The target is Sentrin-specific protease 1 from Schizaphis graminum, possibly a single domain of it.

Target sequence: MKNVFAYDKLIIPTLLKGNHWTFTAVNIKSRSITLYDSLKSSFYEDQIHLLVEFLNEAYNKYEKPDVEQKLQWILNFGDSPLQYNTYDCGVFTCTNAKHVLLEKPLYYTQEDAPLLRHRITYEVLHNILLPTPDSP

Starting nanobody, numbered sequentially along the chain: EVQLLESGGGLVQPGGSLRLSCAASGRITAGDDMAWFRQAPGKERELVSEIDSDGNINYADSVKGRFTISRDNSKNTLYLQMNSLKPEDTAVYYCNAAVTGPLYTWIYWGQGTLVTVSS

Structure prediction before any mutation:
């Protein structure tokens, strides 16, 4: 296992309750964890607890502080567009992750999901990333 | 589900008054730190006033003596009484809460309420 504290950010696809994809971003320097959940579900606590325990264990294992540390992580919700159906969470998750990594705003809606699905399909088939606008 | 819902914004003349409310629900309790922030067009979001779990209160220098933060624990509601309003107070006002646990702190934001001070 690599030292995750050597990176600036971690991007973690997260499956809540076995049936809902979400995206979690960890900013290592700021000790912040941002959840991007298109349904604003309430089933994330177990996954967050495990993630925080993992991060604290990794810090003590690889950074080797003189005294074992429990880092205080700051958790918040990212500004994900809302999903109004039961089947587009993958589209929202992929789009959210792409925009966060490229530092682009999340200016899209449920109405854009069919187009975004086609764009994601094209990107996967051709192993490329299509341009993302800075504004609507 | 935890929510912060602001209300009480609107259009007011210079020198006027408004009272903002922030209704909290879910796990936000009297023991949590709560605050008001504001963001004027083209500016960064800034702290206006805060009240901690012990009841200690802080104000930004620009609002001292004009604004009063308070909390009604029985209604789980935060208030901001804004008097002697100036055009510089025009902004979207946001309610904020921090819920601190042993391993992490959750940060919650409301959607904001617009305050416009104009003749």
């Amino acid at each position: 296992m690599k030292n995750v504290f050597a990176y600036d950010k971690l991007i973690i696809p997260t499956l809540l309750k076995g049936n809902h994809w979400t995206f979690t971003a960890v900013n290592i320097k700021s000790r912040s964890i941002t959840l991007y959940d298109s349904l604003k579900s309430s089933f994330y606590e177990d996954q967050i607890h495990l993630l925080v325990e993992f991060l604290n264990e990794a810090y003590n294992k690889y950074e080797k502080p003189d005294v074992e540390q429990k880092l205080q992580w700051i958790l918040n919700f990212g500004d994900s567009p809302l999903q109004y159906n039961t089947y587009d969470c993958g589209v929202f998750t992929c789009t959210n992750a792409k925009h966060v990594l490229l530092e682009k705003p999340l200016y899209y809606t449920q109405e854009d999901a069919p187009l975004l699905r086609h764009r994601i399909t094209y990107e996967v088939l051709h192993n490329i990333l299509l341009p993302t606008p800075d504004s609507p | 589900e935890v929510q912060l819902l602001e209300s009480g914004g609107g259009l007011v003349q210079p020198g006027g008054s408004l009272r903002l409310s922030c209704a909290a629900s879910g796990r936000i309790t009297a023991g949590d730190d709560m605050a008001w922030f504001r963001q004027a067009p083209g500016k960064e979001r800034e702290l206006v006033s805060e009240i901690d779990s012990d009841g200690n209160i802080n104000y930004a220098d620009s609002v001292k003596g004009r604004f009063t933060i308070s909390r009604d624990n029985s209604k789980n509601t935060l208030y901001l009484q804004m008097n002697s309003l100036k055009p510089e107070d025009t902004a979207v006002y946001y309610c904020n809460a921090a819920v601190t646990g042993p391993l992490y702190t959750w940060i919650y934001w409301g959607q904001g309420t617009l305050v416009t001070v104009s003749s």

Every structure and effect described here comes from computational prediction rather than measurement.

The first step is Thr105Leu, in the binder's CDR3. The threonine hydrogen-bonds to target Gln72 and touches Ile74, while its backbone pairs with Trp73 and Leu75. The mutant is expected to be a much weaker binder, and the model cannot place it reliably. Threonine's branching near the backbone favors an extended strand, so leucine may disturb the pairing as well as removing a hydroxyl.

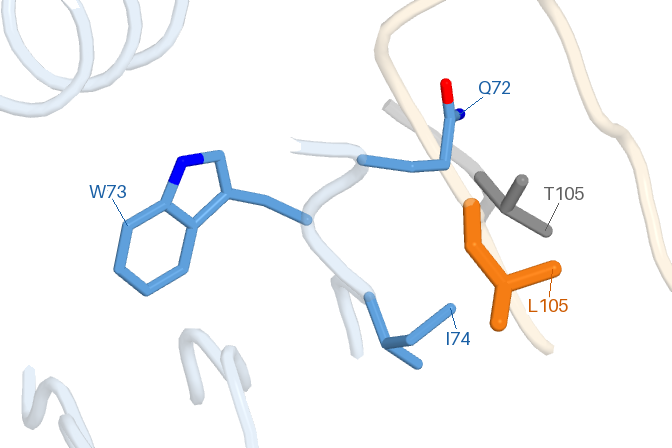
Thr105Leu overlaid on the parent's pose, with the old side chain gray, the new one orange, and target Gln72, Trp73 and Ile74 blue. Here and below, any dashes link polar atoms that lie close in one sampled model; the discussion ignores those that don't recur across predictions.

Ile57Thr/Asn58Glu changes two CDR2 residues that make no lasting contact with the target. The pair is predicted to be tolerated, with no gain, and the parent sequence stays. Neither new residue engages the target, although binder Leu103 now touches target Lys70.

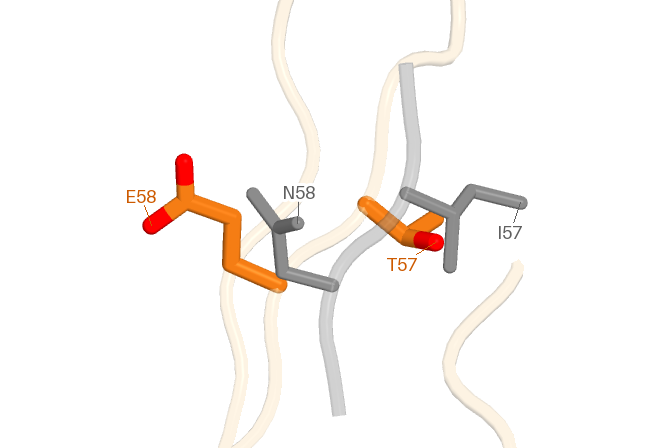
Ile57Thr/Asn58Glu, with no target residue near enough to draw.

Thr105His again replaces the threonine beside target Gln72 and Ile74. It ranks worse, and its placement is uncertain. Histidine can hydrogen-bond, so polarity alone seems insufficient here; threonine's compact shape probably matters.

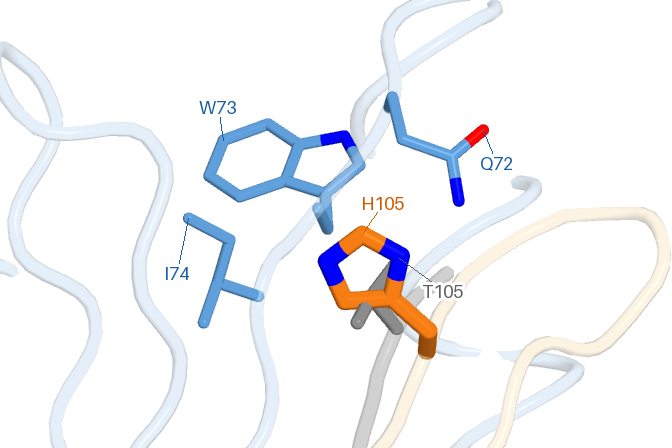
Thr105His beside target Gln72, Trp73 and Ile74.

Asn58Tyr/Ile107Leu alters a noncontacting CDR2 residue and a CDR3 isoleucine that rests on target Ile74 and pairs with the Leu75 backbone. The combination is predicted to diminish binding, and no dependable pose emerges. Leucine may suit the strand less well, though the tyrosine could contribute.

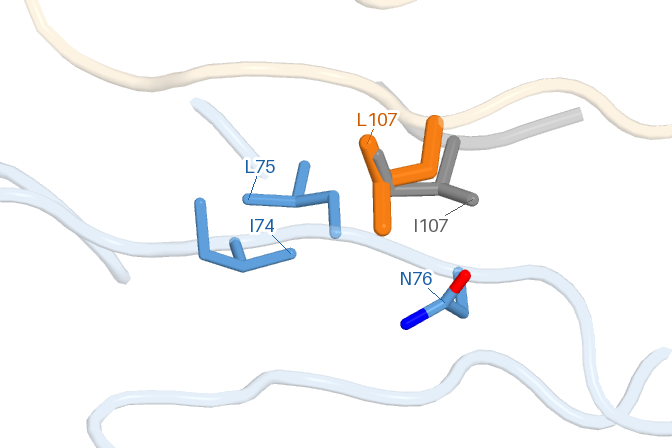
Ile107Leu near target Ile74, Leu75 and Asn76.

Gly101Glu/Ile107Met replaces that same isoleucine and a CDR3 glycine that grazes target Gln72. This variant is predicted to bind more weakly, with its contacts unresolved. Either a flexible methionine in the strand or the loss of glycine's backbone freedom could be responsible.

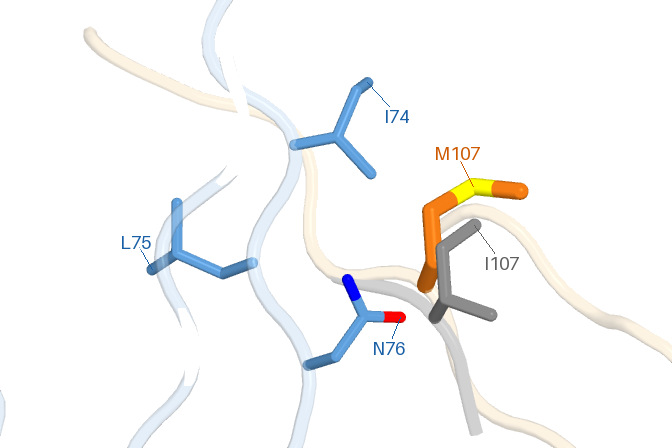
Ile107Met near target Ile74, Leu75 and Asn76.

Leu103Phe enlarges a CDR3 side chain that lies against His49 on a target helix. The mutation is predicted to be damaging. No reliable pose shows why, but a rigid ring may fit poorly along this largely polar helix surface.

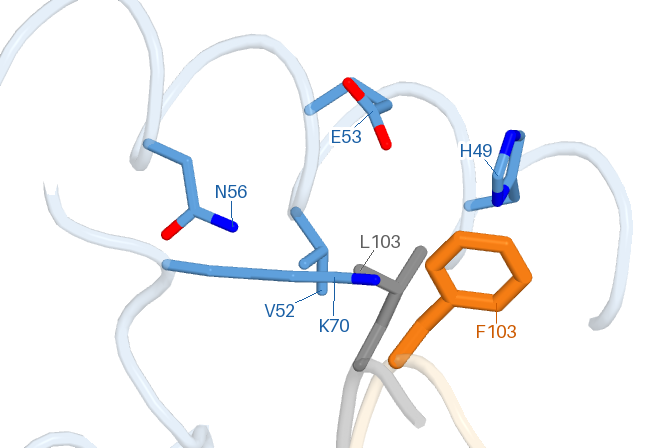
Leu103Phe near target His49, Val52, Glu53, Asn56 and Lys70.

Arg27Tyr/Tyr104Thr replaces a CDR1 arginine salt-bridged to target Glu45 and a CDR3 tyrosine nestled among target Ile48, Val52, Trp73 and Leu75. The variant ranks worse and has no settled position. A small polar threonine plausibly serves that hydrophobic patch poorly, but the charge at binder position 27 disappears too.

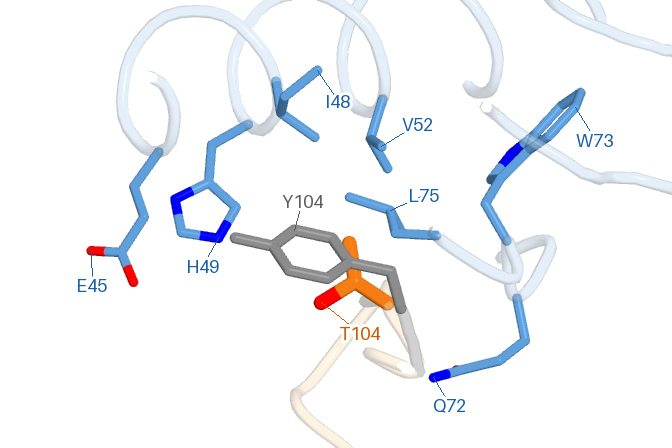
Tyr104Thr among target residues including Ile48, Val52, Trp73 and Leu75.

Gly101Ile/Ile107Pro returns to the glycine near target Gln72 and the isoleucine paired with target Leu75. Binding is predicted to diminish sharply, and the pose becomes uncertain. Proline has no backbone NH to donate and tends to interrupt strands, making it the likelier cause.

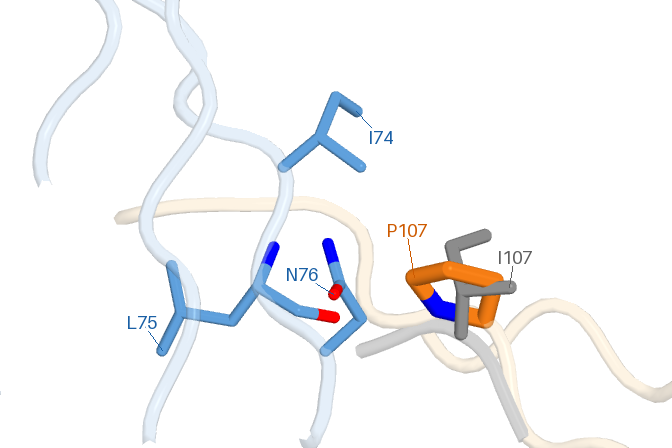
Ile107Pro overlaid on the parent's pose, near target Ile74, Leu75 and Asn76.

In Leu103Phe/Ile107Val, the original side chains touch target His49 and Ile74, respectively. The result is expected to be a weaker binder, again without a trustworthy pose. Phenylalanine alone already ranks worse, so this says little about valine.

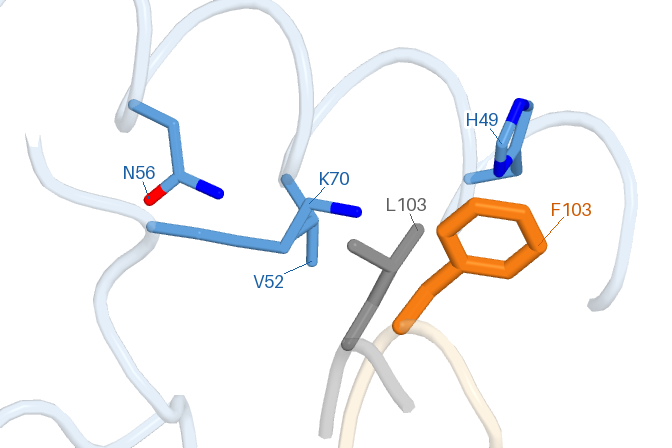
Leu103Phe near target His49, Val52, Asn56 and Lys70.

Arg27Asn/Gly101Tyr changes the salt-bridge partner of target Glu45 and the glycine skimming target Gln72. The ranking is essentially unchanged, so the starting design remains the parent sequence. Neither new residue holds a contact, and binder Trp106 leaves target Tyr44. The salt bridge appears dispensable, perhaps because water competes for exposed charges.

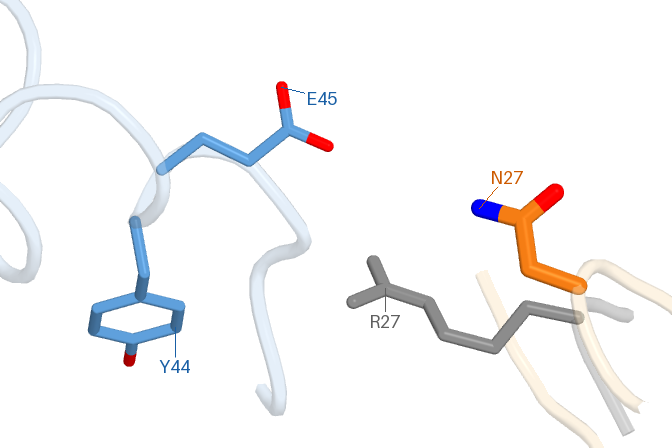
Arg27Asn near target Tyr44 and Glu45.

Leu103Glu/Tyr104Val replaces the leucine on target His49 and the tyrosine in the hydrophobic patch. The pair is predicted to boost binding and becomes the parent sequence. Glu103 forms a salt bridge with target Lys70, hydrogen-bonds to Asn56, touches Val52 and pairs with the Trp73 backbone. Val104 retains only target Val52. Binder Trp106 trades target Leu35 for Glu45, and binder Ile107 gains target Asn76. The new polar contacts may outweigh the reduced hydrophobic cover, although this step cannot separate the two mutations.

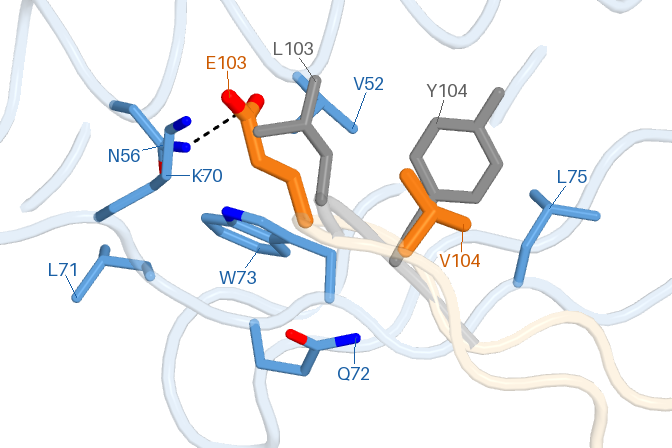
Leu103Glu/Tyr104Val with target residues including Val52, Asn56, Lys70 and Trp73.

Arg27Asn/Tyr108Thr changes the arginine facing target Glu45 and a CDR3 tyrosine lying against target Phe77. It ranks far worse, and the model finds no convincing arrangement. Since Asn27 was tolerated in another pairing, the lost aromatic ring is the stronger suspect.

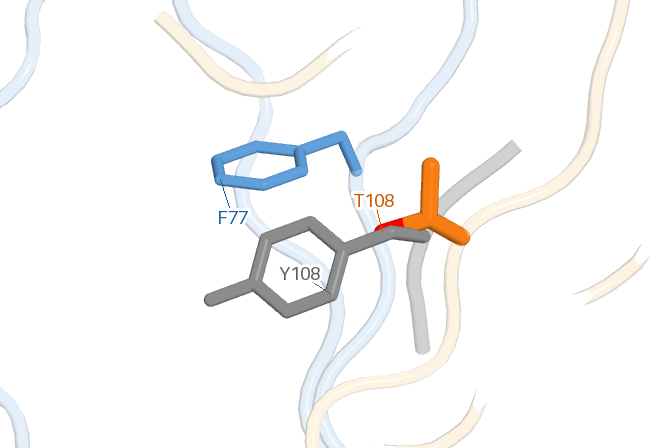
Tyr108Thr beside target Phe77.

Thr105Tyr/Tyr108Ala replaces the threonine bonded to target Gln72, Trp73 and Leu75, along with the ring on target Phe77. This variant is predicted to bind much more weakly and cannot be positioned with confidence. Both changes are plausible liabilities: a bulky residue enters the paired strand, and alanine offers Phe77 little surface.

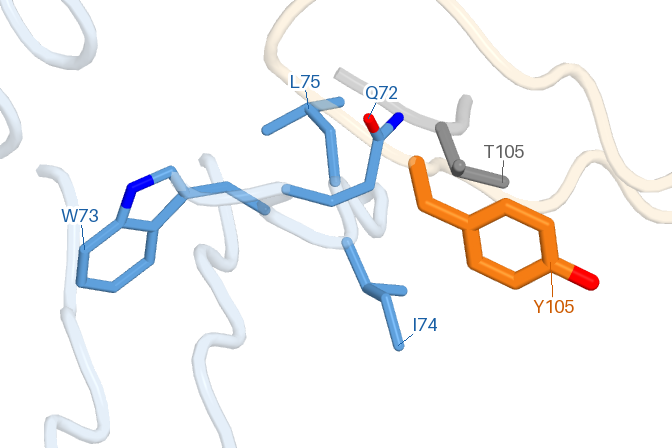
Thr105Tyr overlaid on the parent's pose, beside target Gln72, Trp73, Ile74 and Leu75.

Arg27Lys/Trp106Val changes the arginine at target Glu45 and a CDR3 tryptophan spanning target Tyr44, Glu45, Ile48, Leu75 and Phe77. The pair is predicted to be advantageous, and both mutations enter the parent sequence. Lys27 preserves the salt bridge, while Val106 touches only target Leu75 and Phe77. The reduced contacts do not explain the gain. Valine may sit more comfortably in the strand, but its effect is not isolated from lysine's.

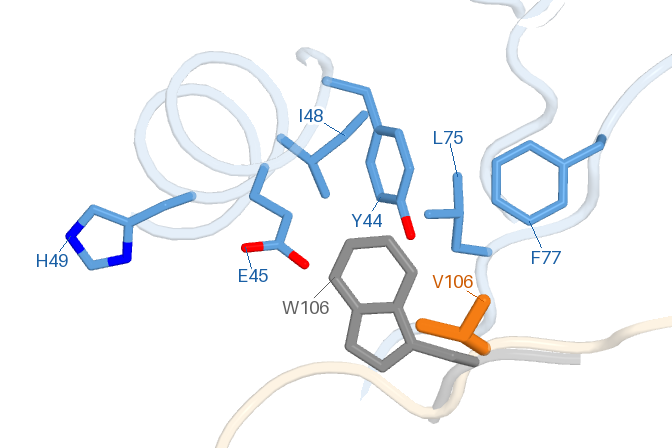
Trp106Val with target Tyr44, Glu45, Ile48, His49, Leu75 and Phe77.

Val104Thr/Val106Ile modifies the valine touching target Val52 and the one touching Leu75 and Phe77. The design is expected to be a far weaker binder, with no clear pose. Threonine may again be too polar for the hydrophobic patch. Isoleucine could fit awkwardly, though bulk alone is a doubtful explanation because tryptophan was accommodated there.

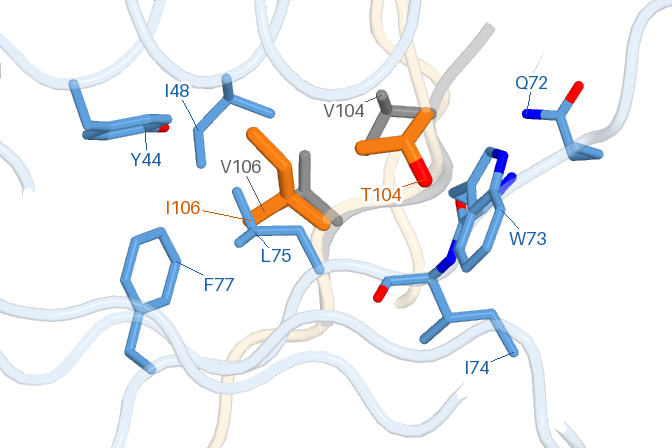
Val104Thr/Val106Ile overlaid on the parent's pose, near target residues including Ile48, Trp73, Leu75 and Phe77.

Gly101Asn/Ile107Val replaces the glycine, whose backbone now bonds to target Gln72, and the isoleucine covering target Ile74 and Asn76. The variant ranks much worse. The backbone bonds to target Gln72 and Leu75 survive, but Val107 loses both side-chain contacts. Valine seems too short here, although Asn101 may share responsibility.

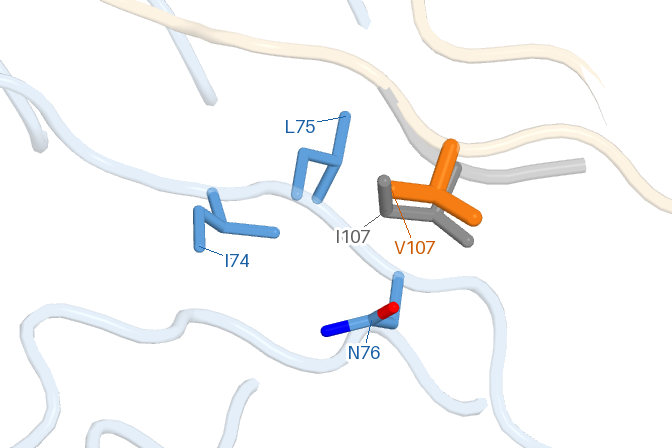
Ile107Val near target Ile74, Leu75 and Asn76.

Lys27Asn/Tyr108Phe alters the binder's partners for target Glu45 and Phe77. These mutations are predicted to be tolerated without improvement, and are not carried forward. Asn27 only brushes Glu45, Phe108 keeps the Phe77 contact, and binder Val104 reaches target Ile48. The ring at position 108 apparently matters more than its hydroxyl.

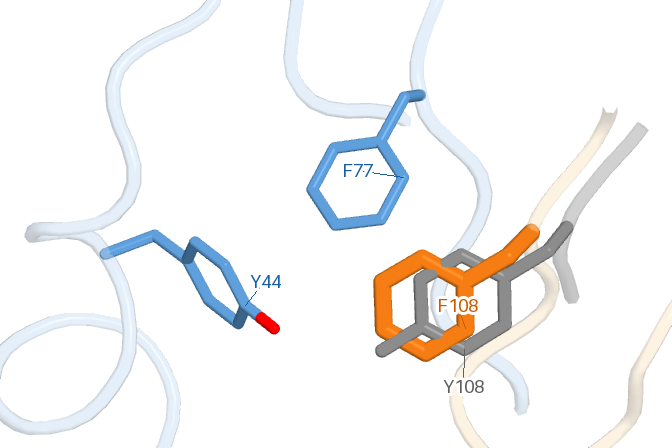
Tyr108Phe near target Tyr44 and Phe77.

Val104Tyr puts the original tyrosine in place of a valine that touches only target Val52. The mutant is predicted to bind more tightly and is kept. Tyr104 contacts target Ile48, Trp73 and Leu75, probably filling the hydrophobic patch more fully. The loop's other contacts shift: binder Gly101 loses its bond to target Gln72, and binder Glu103 loses target Val52 and its backbone bond to Trp73. The earlier gain from Leu103Glu/Tyr104Val therefore most likely came from the glutamate.

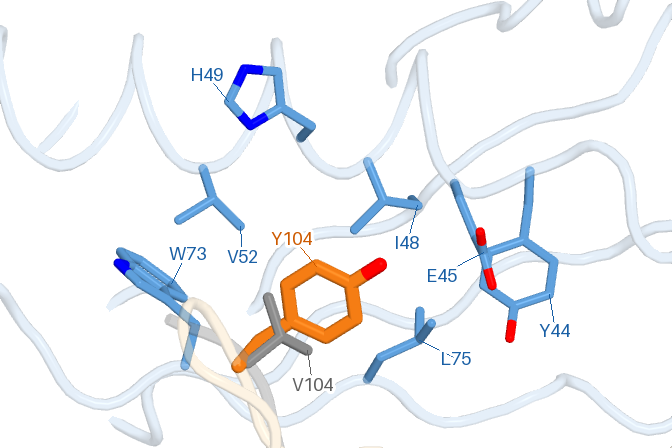
Val104Tyr among target residues including Ile48, Val52, Trp73 and Leu75.

This is the best design overall, carrying Arg27Lys/Leu103Glu/Trp106Val. It ranks far better than the start, and its interface is predicted with moderate confidence.

Final sequence: EVQLLESGGGLVQPGGSLRLSCAASGKITAGDDMAWFRQAPGKERELVSEIDSDGNINYADSVKGRFTISRDNSKNTLYLQMNSLKPEDTAVYYCNAAVTGPEYTVIYWGQGTLVTVSS

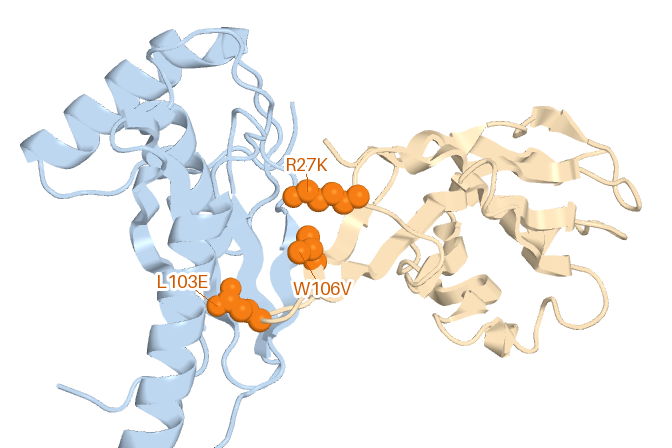
The final complex, with the target pale blue, the binder pale orange and the side chains that differ from the start as orange spheres.

For this target, the predictions favor a CDR3 that lies along the target's strand, with binder positions 105 and 107 making backbone hydrogen bonds to Trp73 and Leu75. Threonine is preferred at 105 and isoleucine at 107, where it covers target Ile74 and Asn76, although the alternatives at 107 were all tried alongside other mutations. The hydrophobic surface favors tyrosine at binder 104 against target Ile48, Trp73 and Leu75, valine at 106 against Leu75 and Phe77, and an aromatic ring at 108 against Phe77.

At the polar edge, the predictions favor glutamate at binder 103, though its partners vary. In the final model it hydrogen-bonds to target His49 and sits near the like-charged Glu53, while target Lys70 bonds to the backbone of binder Pro102. Lysine at binder 27 pairs with target Glu45, but that charge appears optional. The changes to avoid, according to the predictions, are larger residues at 105, phenylalanine at 103, threonine at 104, proline or a shorter side chain at 107, and loss of the ring at 108.